Client: The target is a DUF1311 domain-containing protein from Vibrionales.

Target sequence: MFYKRLLVLALPLTFVFPIHAETFGERMERIEQENALAKTMSEEQVELIQKVVQSNHCAKVALTHHQRILGQYKVETSSSELFIKWRQLGKQLDDQYETDYPGYPKHVFQEYPAASSKVDGYLFALIDNGLNEQSWIAKEFKHCKKNKLISQT

Starting minibinder: MTEAEKALYALADELLEKVRTNDDPAEVYAFIMKKYKEAKRKYGADPEARKVLFKVFISALEEYYAKANQ

Co-folded model of the target and the binder:
Amino acid sequence: MFYKRLLVLALPLTFVFPIHAETFGERMERIEQENALAKTMSEEQVELIQKVVQSNHCAKVALTHHQRILGQYKVETSSSELFIKWRQLGKQLDDQYETDYPGYPKHVFQEYPAASSKVDGYLFALIDNGLNEQSWIAKEFKHCKKNKLISQT
Amino acid sequence: MTEAEKALYALADELLEKVRTNDDPAEVYAFIMKKYKEAKRKYGADPEARKVLFKVFISALEEYYAKANQ
Repeated sequence: MFYKRLLVLALPLTFVFPIHAETFGERMERIEQENALAKTMSEEQVELIQKVVQSNHCAKVALTHHQRILGQYKVETSSSELFIKWRQLGKQLDDQYETDYPGYPKHVFQEYPAASSKVDGYLFALIDNGLNEQSWIAKEFKHCKKNKLISQT
Repeated sequence: MTEAEKALYALADELLEKVRTNDDPAEVYAFIMKKYKEAKRKYGADPEARKVLFKVFISALEEYYAKANQ
């Protein structure tokens, strides 16, 4: 009645793995695995992921608005304050995700650095195509300001 | 993988290495932007290569901002 597979699970953490930086190819493989795993997620889990992603997106939008727009415009409290609120909510929801779904990896844009890079990438794509990136930031900021996730806090 | 995709994967690793080894944020950001513009000129007419290039660019910026938050 005893299976050799159970003995492998009991191995101690006494060996040292070589530490290497993730290659781009390894990063793409990780994203594919995360996407495949997403098919097993409940609606509640997906909703929580989307809330974390949205929170970090809006934190970056608020910070970007403060840095790029308010230097020429006297609206002193809103984008800096909204950055703090969105970052705090994102951290709270990410902690909830780790508690409620500990066996699942995070979505690629669930981490603030990745969400931040996505916003910057879109801004540069707008600039490279001769489009008005400041208009886009202003519109995204308005949506983030009115968002139900943060308007009740 | 196509030859363009292989070249873009190599570019991605070059950008990641630059972020990891150069501690001047302005210099690193300028390098990422320069390489992005060069790759867009070379591969930007190919829709599939453009998709890969955008992923390469986002990957480099993710690494850049992760280092800046340490």

Consultant: Every structure and binding outcome discussed here is predicted, not measured.

Client: The first round changes S to D at binder position 59, in helix 3. The serine rests against target F24 and hydrogen-bonds to R27. How does affinity respond?

Consultant: Predicted affinity falls sharply, and no reliable binding pose emerges. Aspartate could pair with R27, but burying its charge beside F24 probably costs too much.

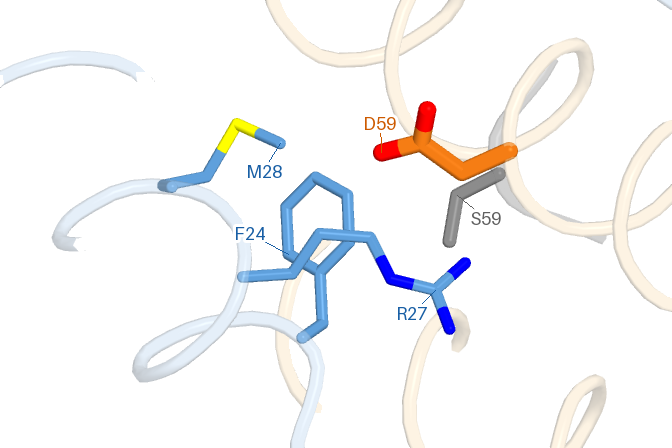
S to D at position 59, overlaid on the parent's pose, with the old side chain gray, the new one orange, and target F24, R27 and M28 blue. Here and below, any dashes link polar atoms that lie close in one sampled model; the text counts only contacts that most of the models share.

Client: Take V to Q at position 56, in helix 3, where valine touches target F24. Stronger or weaker than the parent, our best design so far?

Consultant: Much weaker in the prediction, with no dependable pose. A longer, polar side chain likely suits that aromatic ring poorly.

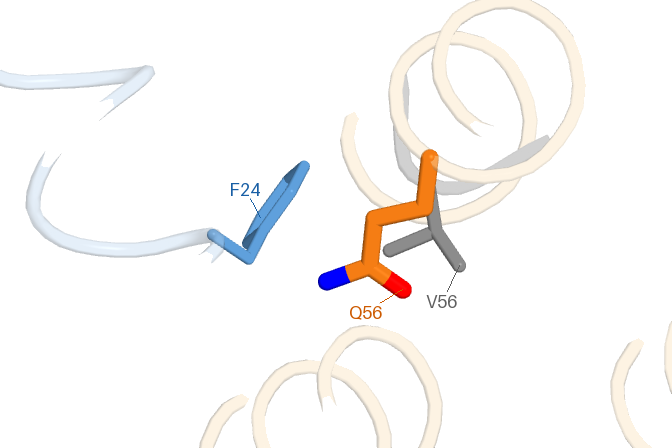
V to Q at position 56, overlaid on the parent's pose beside target F24.

Client: Y65, in helix 3, contacts target P113 and S117 and hydrogen-bonds to D120. Would you expect Y to I at position 65 to loosen the hold?

Consultant: Yes, the modelled hold loosens greatly, and the binder's placement becomes uncertain. Isoleucine lacks the ring and hydroxyl that seem to anchor this end.

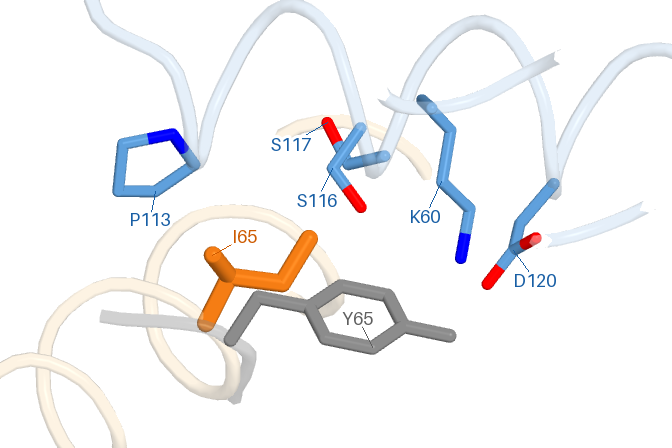
Y to I at position 65, overlaid on the parent's pose near target P113, S117 and D120.

Client: What is your verdict on F to W at position 57, where helix 3 lies against target G121 and F124?

Consultant: Far looser, by prediction, with no convincing complex. Glycine lets a neighbouring helix come close, so tryptophan may be too bulky here.

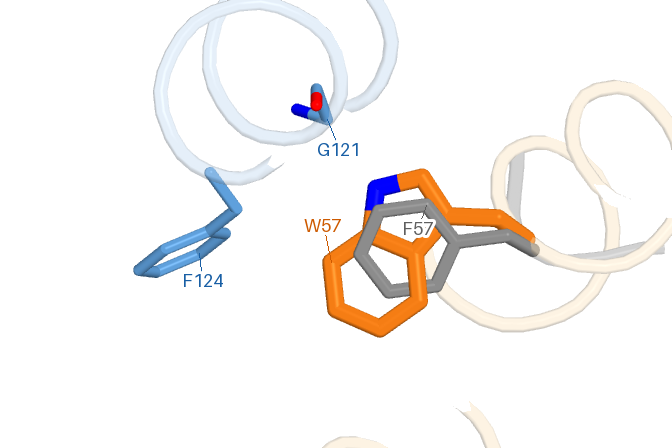
F to W at position 57, with target G121 and F124.

Client: K55, in helix 3, only grazes target F24 and M28. Is K to E at position 55 expected to increase affinity?

Consultant: No, a large decrease is expected, without a trustworthy pose. Such faint contacts don't explain it, though the charge reversal may matter.

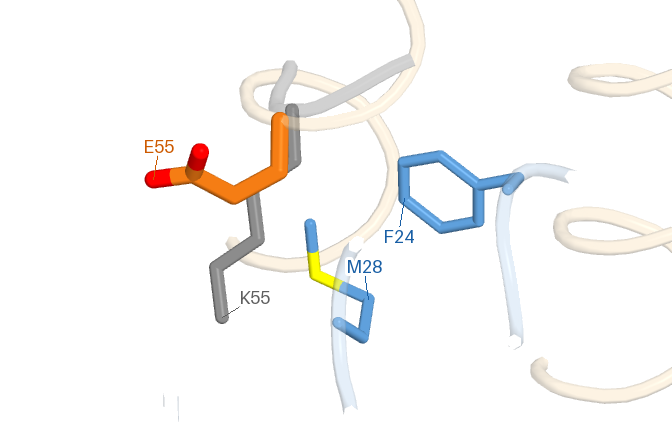
K to E at position 55, with target F24 and M28.

Client: I58, in helix 3, just brushes target F109, S117, K118 and G121. Which way does binding move with I to L at position 58?

Consultant: Predicted binding moves sharply upward, and this becomes the parent. L58 makes a backbone hydrogen bond with target S117. Leucine branches farther from the backbone than isoleucine, which may favor the helix and let it seat better.

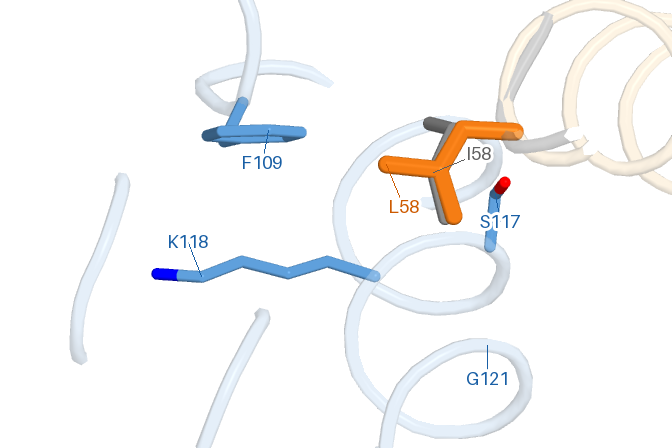
I to L at position 58, with target F109, S117, K118 and G121.

Client: Evaluate F to L at position 57. In this parent, the phenylalanine leans on target F124.

Consultant: Computed affinity increases, so the mutation is kept. L57 still meets F124, and binder K55 now settles against target F24. Given the tryptophan result, a smaller hydrophobic residue plausibly allows a closer fit.

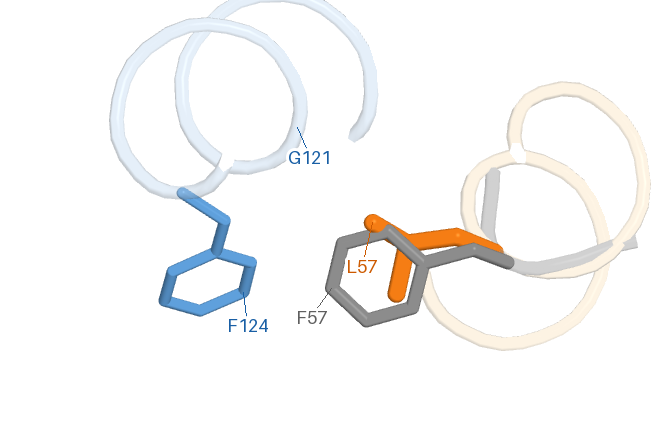
F to L at position 57, with target G121 and F124.

Client: Does V to P at position 56, replacing the valine against target F24, give a stronger or weaker binder?

Consultant: A far weaker one is predicted, with no settled pose. Proline lacks the backbone hydrogen a helix needs and probably distorts helix 3.

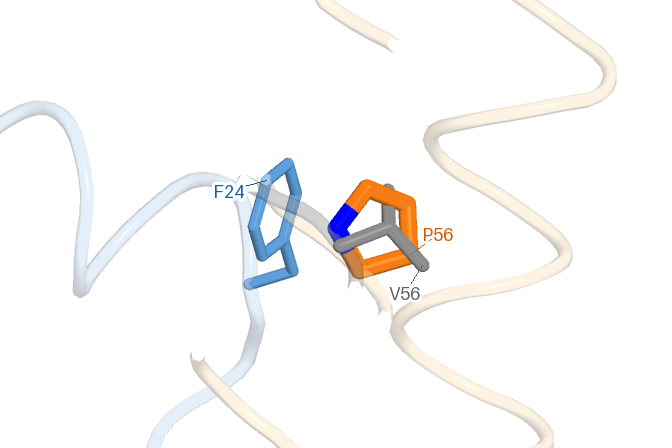
V to P at position 56, overlaid on the parent's pose beside target F24.

Client: R20, in helix 1, touches target A21 and hydrogen-bonds to the E22 backbone, but sits near the similarly charged R27. Would R to L at position 20 loosen the hold?

Consultant: Yes, severely in the prediction, leaving no credible pose. Losing the hydrogen bond apparently outweighs any relief from repulsion.

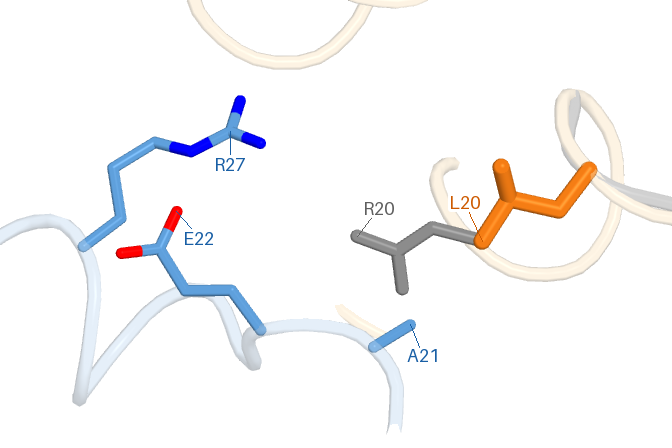
R to L at position 20, overlaid on the parent's pose near target A21, E22 and R27.

Client: Binder L58 now contacts target F109 and keeps its backbone bond with S117. Tighter, looser or the same for L to Y at position 58?

Consultant: Much looser, as modelled. Tyrosine lies against target K118 and G121 instead. Binder F54 loses contact with target G121, and binder Y65 loses a hydrogen bond to target K60, suggesting that the large ring shifts the helix.

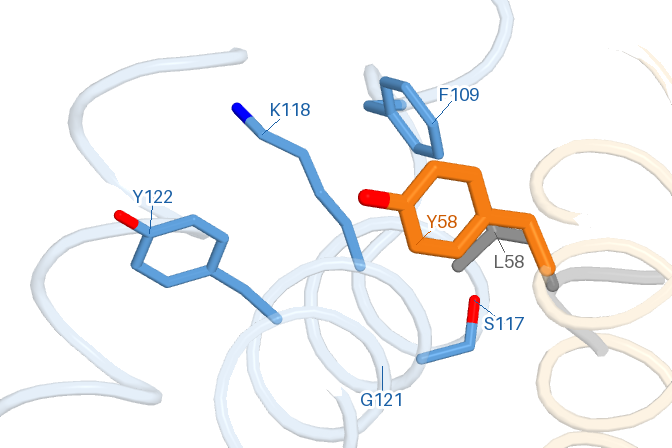
L to Y at position 58, with target F109, S117, K118 and G121.

Client: Should R to K at position 20 raise affinity? The arginine still reaches target A21 and the E22 backbone.

Consultant: No, a decrease is expected. Lysine finds no stable target contact, although binder E62 gains a salt bridge with target R27. The loss is milder than with leucine, so charge may help, but arginine's reach and hydrogen bonding seem to matter too.

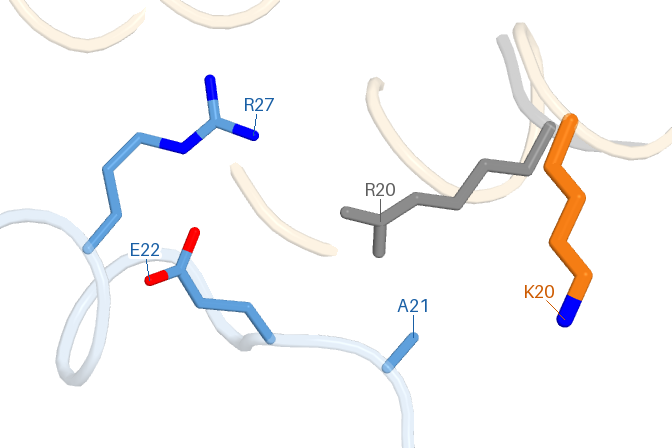
R to K at position 20, with target A21, E22 and R27.

Client: Y9, in helix 1, covers target F24 and G25. Where does binding go with Y to L at position 9?

Consultant: Steeply downward, by prediction. Leucine retains only F24, and binder D13 no longer rests on target T23. The broad ring is probably needed to span this patch.

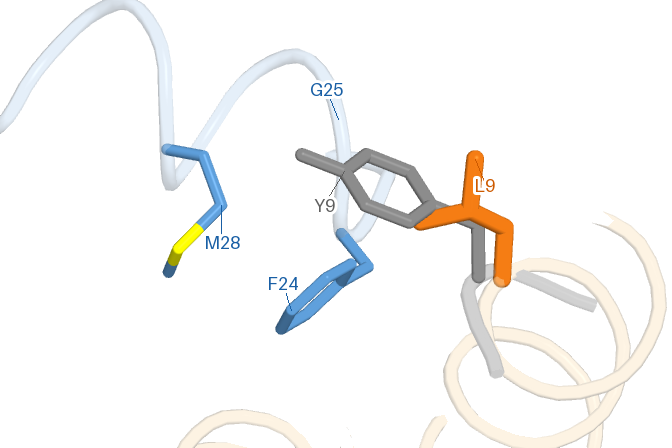
Y to L at position 9, with target F24, G25 and M28.

Client: Assess L to Q at position 58, replacing the leucine that meets target F109 and S117.

Consultant: Predicted affinity drops greatly. Glutamine keeps the backbone bond with S117 but touches target K118 in place of F109. That bond alone appears insufficient without leucine's hydrophobic fit.

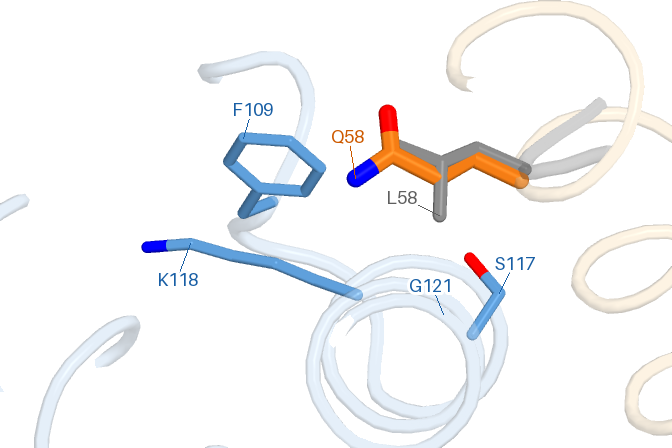
L to Q at position 58, with target F109, S117, K118 and G121.

Client: This round changes M to K at position 33, in helix 2, where methionine sits against target F124. Stronger or weaker than the parent?

Consultant: A stronger binder is predicted, and it becomes the parent. K33 keeps the F124 contact, while binder Y29 now presses against target D120. Lysine's carbon chain may stand in for methionine while its charge suits the target's nearby acidic residues, though it forms no salt bridge.

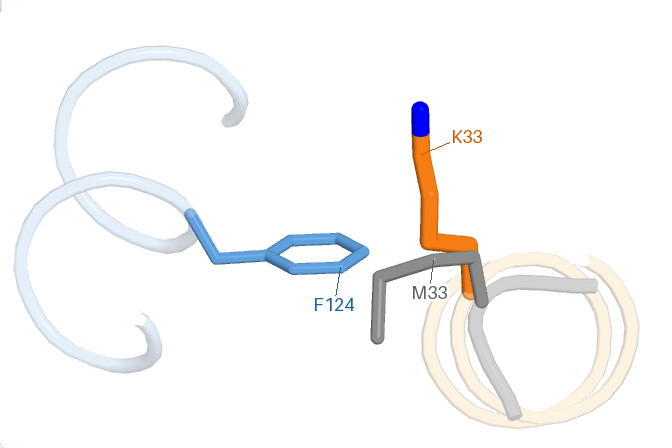
M to K at position 33, with target F124.

Client: Binder Y65 now hydrogen-bonds to target K60 and D120 and contacts P113, S116 and S117. Would Y to I at position 65 loosen this parent's hold?

Consultant: Yes, the computed hold is again far looser, with no reliable pose. Gains elsewhere apparently cannot replace the tyrosine's contacts.

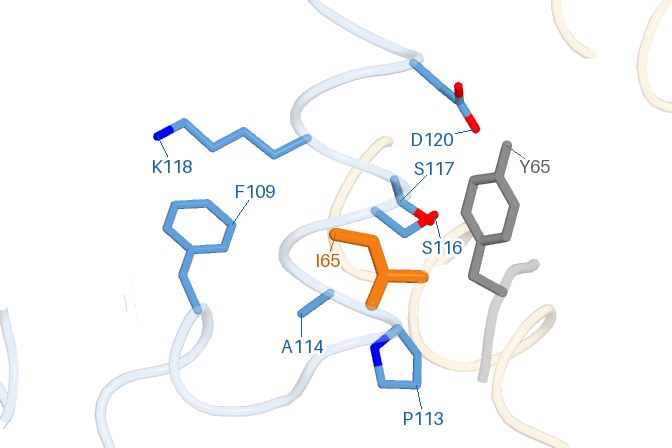
Y to I at position 65, with target P113, S116, S117 and D120.

Client: Y29, in helix 2, touches and hydrogen-bonds to target D120. Your verdict on Y to W at position 29?

Consultant: Far looser binding is predicted. Tryptophan makes no consistent target contact, and binder E62 loses its backbone hydrogen bond with target S117. The bigger ring probably cannot offer D120 a donor where tyrosine's hydroxyl does.

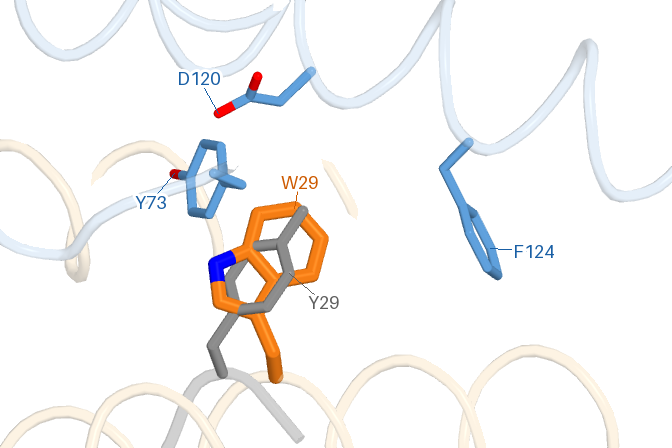
Y to W at position 29, with target Y73, D120 and F124.

Client: Which design is best overall?

Consultant: The one carrying I to L at position 58, F to L at position 57 and M to K at position 33. It is predicted to bind far better than the start, and its modelled interface is well defined.

Final sequence: MTEAEKALYALADELLEKVRTNDDPAEVYAFIKKKYKEAKRKYGADPEARKVLFKVLLSALEEYYAKANQ

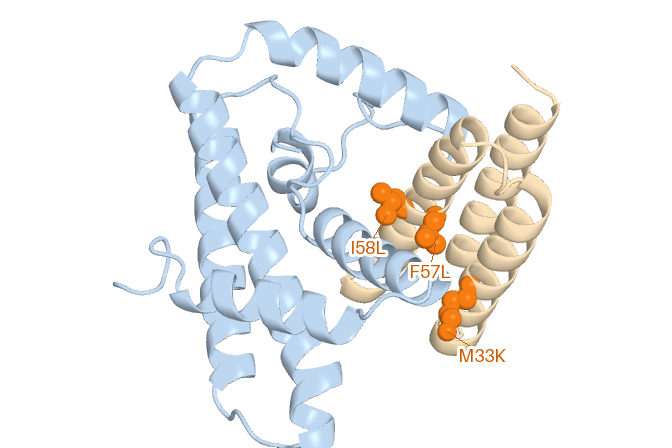
The final complex, with the target pale blue, the binder pale orange and the side chains that differ from the start as orange spheres.

Client: What does this target want from a binder?

Consultant: The predictions favor covering two patches. Around target F24, they favor an aromatic ring at binder position 9, a compact hydrophobic valine at 56 and a small, neutral serine at 59, with arginine at 20 reaching the target's E22 backbone.

Along the target helix bearing S117, D120 and F124, they favor leucines at binder positions 57 and 58, lysine at 33, and hydrogen-bonding tyrosines at 29 and 65. Salt bridges from binder K40 to target D128 and binder E63 to target R27 also appear, but their value is untested.

They disfavor bulkier rings at 29, 57 and 58, glutamine at 56 or 58, proline at 56, negative charge at 55 or 59, and smaller replacements at 9, 20 or 65.